Client: The target is the molybdopterin synthase sulfur carrier subunit from Gammaproteobacteria.

Target sequence: MVEVLFFARIREQLGVDRLSLALPSAPINLQQFKQYLIENNDPSWAEVLLADNVVKAVNQEVVDDNHCLSEGDEIAFFPPVTGG

Starting antibody Fv: VH: EVQLLESGGGLVQPGGSLRLSCAASGFTIGDYYLSWVRQAPGKGLEWVSSIENLFDDIYYADSVKGRFTISRDNSKNTLYLQMNSLRAEDTAVYYCARLAGVFVDDDGDNNVWGQGTTVTVSS VL: QAVLTQPASLSASPGASASLTCTLRSGISVGKRSIYWYQQKPGSPPQYLLRYHSDSKKQQGSGVPSRFSGSKDASANAGILLISGLQSEDEADYYCMINHLFDQVFGGGTKLTVL

Backbone model:
Amino acid sequence: MVEVLFFARIREQLGVDRLSLALPSAPINLQQFKQYLIENNDPSWAEVLLADNVVKAVNQEVVDDNHCLSEGDEIAFFPPVTGG
Amino acid sequence: EVQLLESGGGLVQPGGSLRLSCAASGFTIGDYYLSWVRQAPGKGLEWVSSIENLFDDIYYADSVKGRFTISRDNSKNTLYLQMNSLRAEDTAVYYCARLAGVFVDDDGDNNVWGQGTTVTVSS
Amino acid sequence: QAVLTQPASLSASPGASASLTCTLRSGISVGKRSIYWYQQKPGSPPQYLLRYHSDSKKQQGSGVPSRFSGSKDASANAGILLISGLQSEDEADYYCMINHLFDQVFGGGTKLTVL
């Protein structure tokens, strides 16, 4: 199982703050996982999760879309941090 | 010097309300992840609520959701905890603390706790 | 099932070492997160000691002696606080903490007695 966390405007736009689910395959990277989330929830999630300015973190480290996921990961999506 | 100073504790009946304050000095509270942590007599530490500094998102422990409200007034450099519908099990020392946040590990100084303020809920 | 489990008490002799464990619930991996450690003496607020994620990702609290150190036991799914060269002033309660999902979670605490 992995935990998926949505923060700030991402949470507001999706209407959910958290998901708990099994990874659909192994190996799987974050880009493939975003596509899985879109397909298994709502097509409108694509506009939110695939936006160029969405920051992704796995286990509290910022990552890119090529990052491979594993069981027990916490995956976070949030907007860019603005100063102050 | 960096300090946190809690106030507003006291004796209150079950079902009553209290508002706790945490005055910060030596740093700007809007720049840090801030938490309330409580400790019942003879018991361990229990996280109550946090307000994070990046997006102003607010989090609560399940035991206080719907009853407690955390807030921050940046102009007064003060954190608040509004406690409603108080129960005997809310009796504790309440600490204000600057703790590491939940987003991304940071190297910030986590060694800032207030002295605590005591809340007693009894009839 | 508690998210973090610490033994309620531990005793050790002056000059010896104490190894305090903080075991994470099954399904929450110790290897994927920082473990934060706090010391609390009677009548005082907690004081930050250190955090440990890995040897390359750790922090000692300001003024905390180097005889306090963190590590992990992956096979036990536990964080470890090692206190070497025990002194009488190390007698205190010790708490671990993790950030889990949106929550900050503390262990139940270990009372360390130095005999």

Consultant: Every structure and outcome here reflects a computed prediction of the interface, not a laboratory measurement.

Client: I number each chain sequentially, with H: for heavy, L: for light and no prefix for the target. What does H:D57R in CDR-H2 do?

Consultant: It makes a far poorer predicted binder. H:D57 forms a salt bridge with R11 and a hydrogen bond to the A8 backbone. The variant has no reliable pose, but a positive side chain facing R11 probably turns attraction into repulsion.

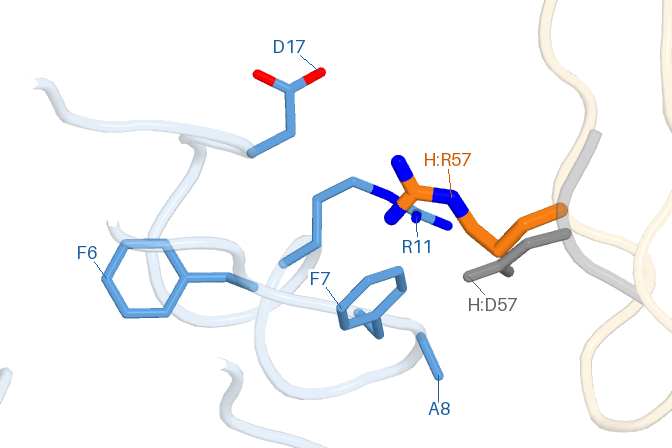
H:D57R laid onto the earlier pose near F7, A8 and R11, with the old side chain gray, the new one orange and target residues blue. Dashes in these pictures mark polar contacts in a single prediction; the text follows the consensus of the predictions, so the two can differ.

Client: And H:D57R together with H:V104S in CDR-H3?

Consultant: This also ranks far below the baseline. H:V104 only grazes Q60 and V62, and the variant's placement is uncertain. Since arginine alone is already damaging, the serine's effect is unclear.

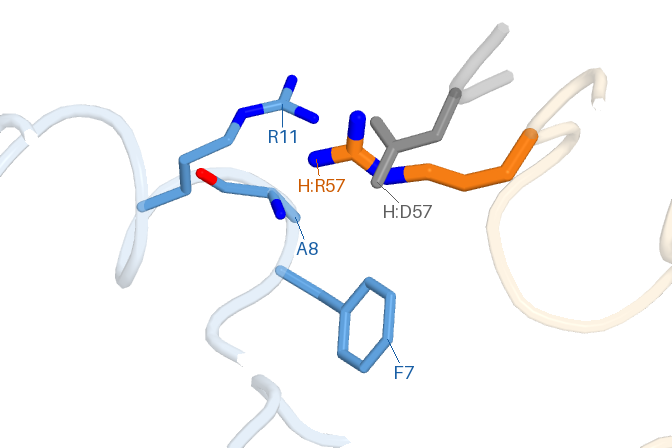
H:D57R with target residues F7, A8 and R11.

Client: What about H:F103S in CDR-H3 with L:L101F in CDR-L3?

Consultant: The calculation strongly disfavors them. H:F103 rests against F7 and F78, while L:L101 contacts E3, R18 and E74 and hydrogen-bonds to E74 through its backbone. No dependable pose emerges. Serine may leave the aromatic patch uncovered, or the new phenylalanine may crowd its site.

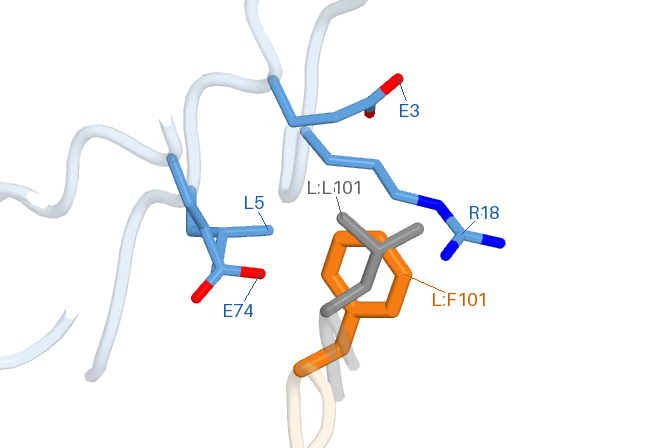
L:L101F among E3, L5, R18 and E74.

Client: How does H:D57L fare?

Consultant: Computed binding goes down. Leucine can make neither the salt bridge to R11 nor the side-chain hydrogen bond to A8, though its own placement is unresolved. It costs less than arginine, plausibly because it adds no repelling charge.

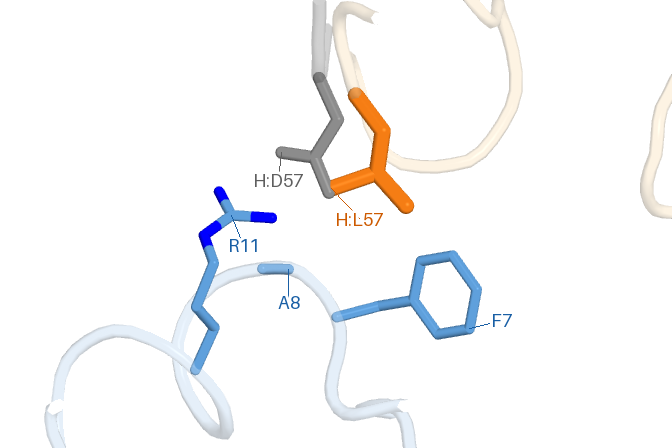
H:D57L overlaid on the earlier pose beside F7, A8 and R11.

Client: Suppose H:D57M comes with L:R33L in CDR-L1?

Consultant: That design ranks far lower and has no trustworthy pose. Nonpolar side chains replace the salt-bridge partners of both R11 and E74. Losing these two anchors is a likely cause, but their shares cannot be separated.

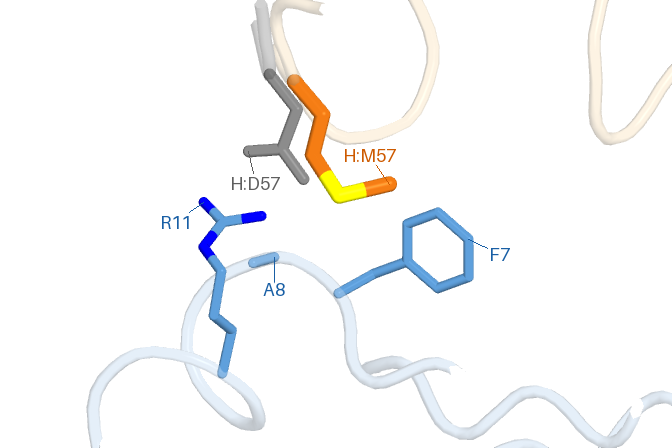
H:D57M placed on the earlier pose with F7, A8 and R11.

Client: What happens with H:D105Y in CDR-H3 and L:R33E?

Consultant: Computed binding drops sharply, so the start remains the baseline. H:D105 only brushes Q60, whereas L:R33 pairs with E74. Glutamate would probably repel E74, and tyrosine's bulk may also interfere, but the pose is too uncertain to tell.

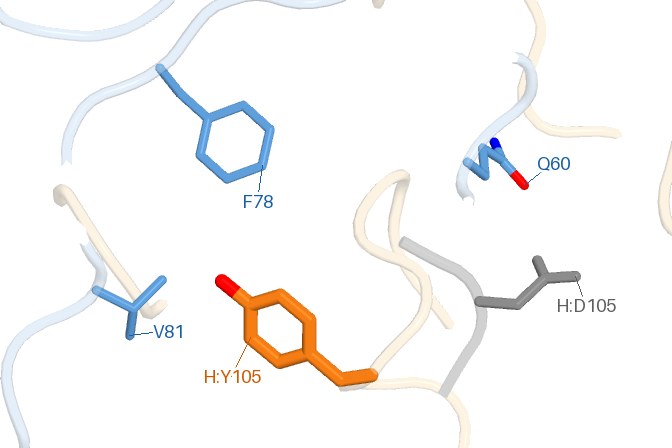
H:D105Y superposed on the earlier pose near Q60, F78 and V81.

Client: What about H:F55T with H:D57G, both in CDR-H2?

Consultant: The pair gives a better predicted binder and becomes the baseline. H:F55 lies against A8, F78, P79 and V81, whereas threonine only skims A8 and R9. Glycine gives up the aspartate's bonds and hardly reaches R11.

The pose shifts: H:L54 moves from V81 to T82, L:R33 meets Q60, and L:K32 trades hydrogen bonds with S70 and E71 for one to the G72 backbone. The local losses do not explain the gain, but smaller side chains may let the antibody settle differently.

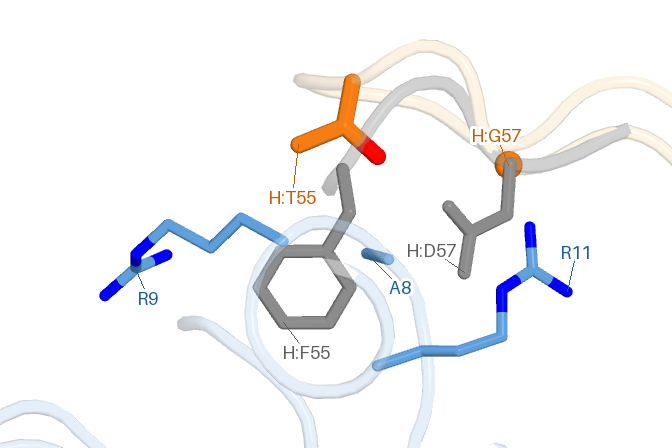
H:F55T and H:D57G near A8, R9 and R11, with the old binder laid onto the new pose.

Client: And H:L54D in the same loop?

Consultant: It ranks higher and is carried forward. Leucine presses on T82, which aspartate scarcely contacts, but H:Y59 gains packing against F7 and a hydrogen bond to the A8 backbone. The benefit may come from how the whole loop sits.

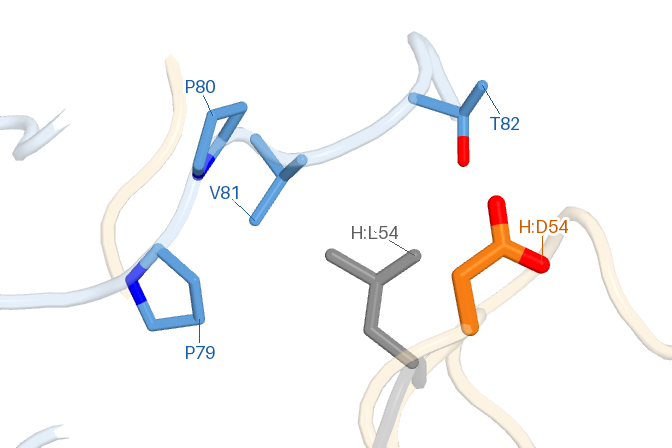
H:L54D beside P79, P80, V81 and T82.

Client: The next step pairs H:F103L with L:H53K in CDR-L2. What is the result?

Consultant: Computed binding goes up, and both substitutions join the baseline. Leucine keeps the contacts with F7 and F78 but leaves Q60. Lysine retains the hydrogen bond to the N59 backbone and replaces histidine's hydrogen bond to E61 with a salt bridge, which should suit this acidic spot.

As the pose shifts, H:E52 bonds to A8 and R11, and H:Y32 reaches G83. Contacts of H:T55 with P79, H:Y59 with the A8 backbone and L:K32 with the G72 backbone lapse. Neither substitution can take sole credit.

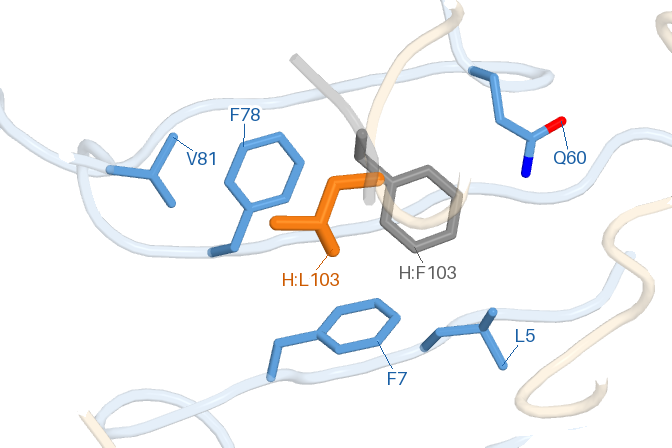
H:F103L with L5, F7, Q60, F78 and V81.

Client: What does L:F102L in CDR-L3 do?

Consultant: The calculation disfavors it. Phenylalanine spans L5, F7, D17 and R18, while leucine reaches only L5 and F7. H:Y32 also loses G83. The broader ring seems to cover this surface better.

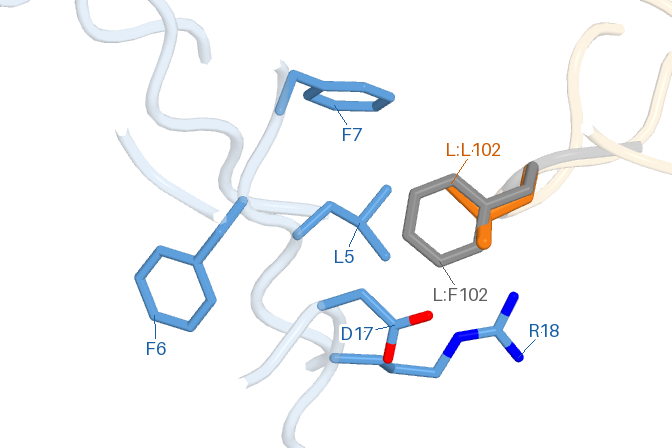
L:F102L near L5, F7, D17 and R18.

Client: How about H:D105S with L:K53T?

Consultant: That is a much poorer predicted binder, with no settled pose. In the baseline, H:D105 shares a backbone hydrogen bond with Q60 and sits near the like-charged E61. Serine might ease that repulsion, but threonine cannot replace lysine's salt bridge to E61, a plausible source of the loss.

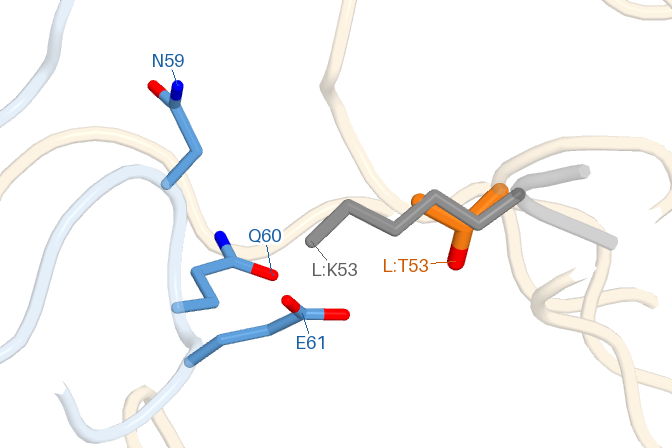
L:K53T beside N59, Q60 and E61.

Client: And H:N53G in CDR-H2 with L:K57D in CDR-L2?

Consultant: Together they rank far lower. H:N53 loses only a faint touch on V81. L:K57, however, forms a salt bridge with E61, and aspartate puts a like charge there instead. The bridge from L:K53 disappears too. Charge reversal is the likelier cause, although glycine may also loosen its loop.

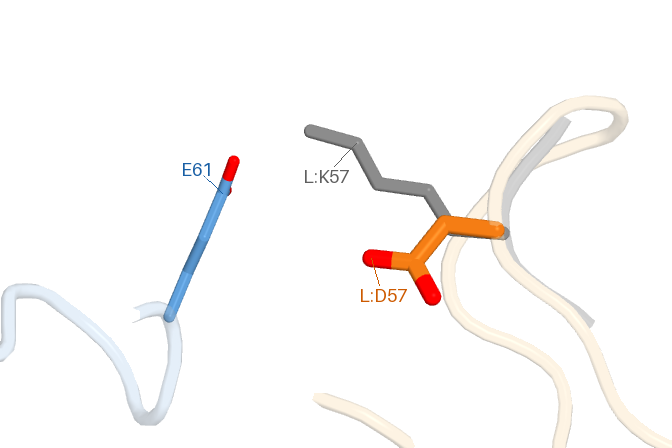
L:K57D and target residue E61.

Client: What comes of H:Y33D in CDR-H1 plus H:G57E?

Consultant: Computed binding falls, leaving the baseline unchanged. Unlike glycine, glutamate bonds to A8 and R11, but H:E52 loses those same bonds. H:D54 gains V81, H:Y32 loses G83, and the light touch of H:Y33 on F7 vanishes. The contacts mostly change hands and do not clearly explain the decline.

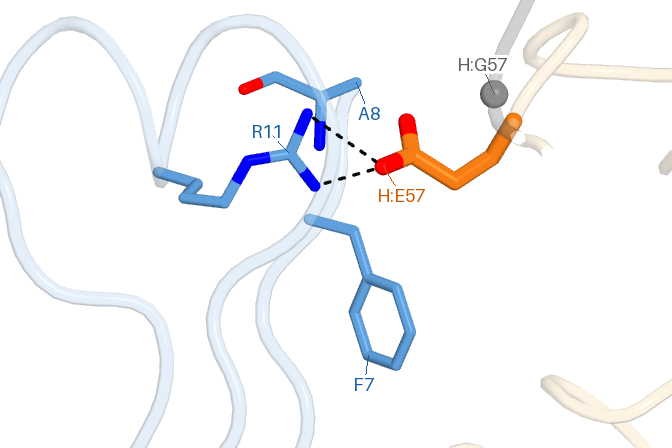
H:G57E near F7, A8 and R11, with the old binder overlaid on the new pose.

Client: The next step combines H:V102E with H:V104L in CDR-H3. How does it compare?

Consultant: It ranks far lower and is not kept. Leucine contacts Q60 as H:V104 does. H:V102 only grazes Q60, whereas glutamate hydrogen-bonds to it and lies against L5 and F7, close to E74. L:L101 loses its bond to E74, H:E52 its bond to A8, and H:Y32 its contact with G83. A carboxylate between nonpolar residues and another acid probably costs more than its new bonds return.

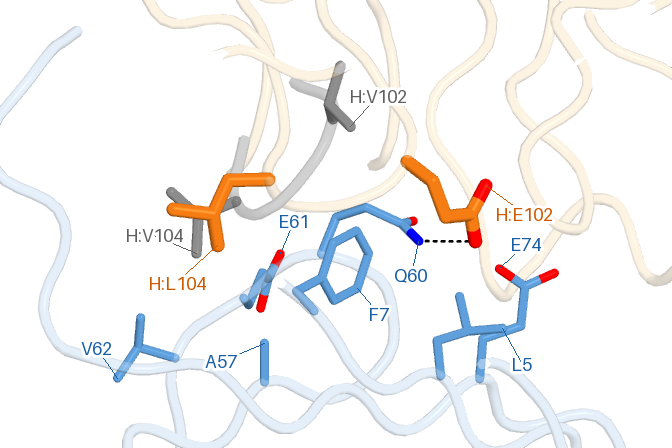
H:V102E and H:V104L among L5, F7, Q60 and E74.

Client: What about H:G57D with L:R33K?

Consultant: This pair is favored by the calculation and becomes the baseline. Where glycine hardly reaches R11, aspartate rests against A8 and takes over the bonds to A8 and R11 from H:E52, while lysine preserves the salt bridge to E74. H:Y32 loses G83, but H:D54 gains packing and hydrogen bonds with T82. Those additions may explain the gain, though neither substitution is tested alone.

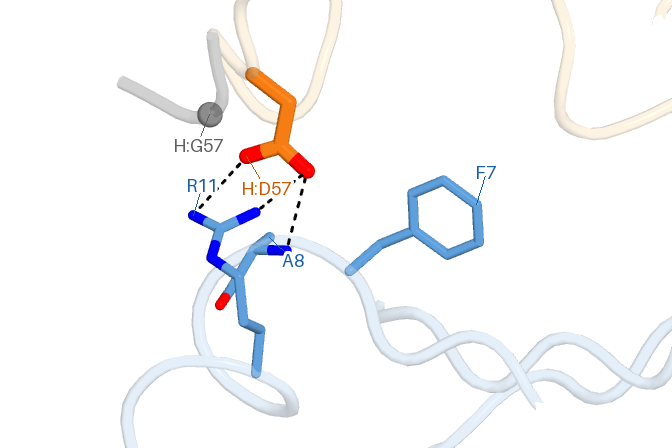
H:G57D with F7, A8 and R11.

Client: How do H:Y59L in CDR-H2 and L:K32R in CDR-L1 fare?

Consultant: They give a poorer predicted binder. Leucine loses tyrosine's contact with F7. Arginine keeps lysine's contacts with N59, E71, G72 and D73 but drops the hydrogen bond to S70, and H:D54 loses its packing against T82. New contacts from H:V104 and L:N99 apparently do not compensate.

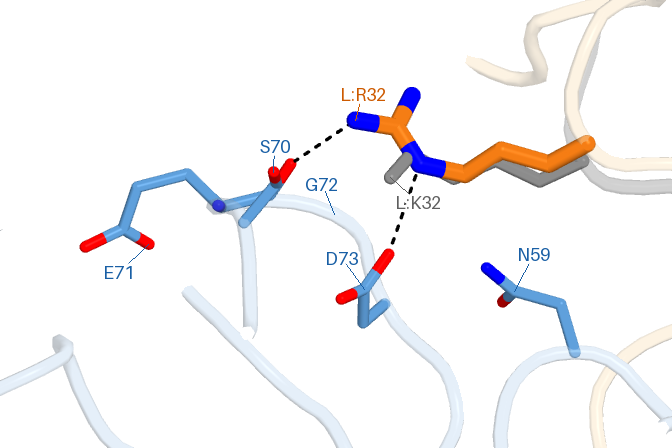
L:K32R near N59, S70, E71, G72 and D73.

Client: Which design ranks highest overall?

Consultant: The one carrying H:L54D, H:F55T, H:F103L, L:R33K and L:H53K, a far better predicted binder than the start.

Its sequence: VH: EVQLLESGGGLVQPGGSLRLSCAASGFTIGDYYLSWVRQAPGKGLEWVSSIENDTDDIYYADSVKGRFTISRDNSKNTLYLQMNSLRAEDTAVYYCARLAGVLVDDDGDNNVWGQGTTVTVSS VL: QAVLTQPASLSASPGASASLTCTLRSGISVGKKSIYWYQQKPGSPPQYLLRYKSDSKKQQGSGVPSRFSGSKDASANAGILLISGLQSEDEADYYCMINHLFDQVFGGGTKLTVL

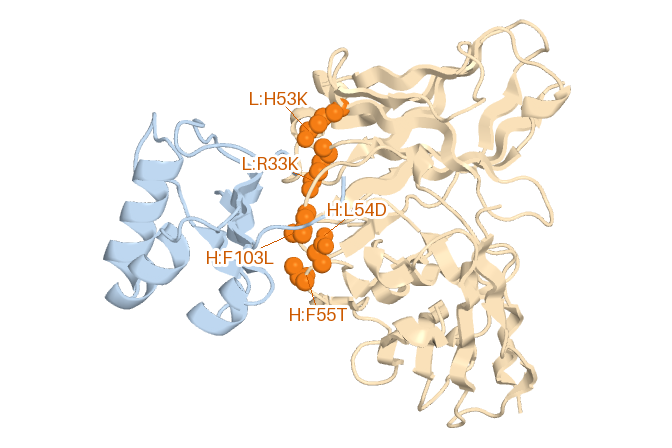
The whole final complex, with the target pale blue, the binder pale orange and side chains that differ from the start as orange spheres.

Client: What does this target want from a binder?

Consultant: The predictions favor positive light-chain residues facing its acids: L:K32 at D73, L:K33 at E74, and L:K53 and L:K57 at E61. L:H100 and the L:L101 backbone add hydrogen bonds to E74. The predictions also favor nonpolar cover over L5, F7 and F78 from H:Y59, H:V102, H:L103 and L:F102, where the ring outranks leucine.

In CDR-H2, the preferred combination is short and polar, with H:D54 at T82, H:T55 at A8 and H:D57 at R11. Arginine and leucine are disfavored in place of H:D57. Paired substitutions also argue, less directly, against stripping or reversing the light chain's positive charges, putting serine at H:103 or placing an acid at H:102.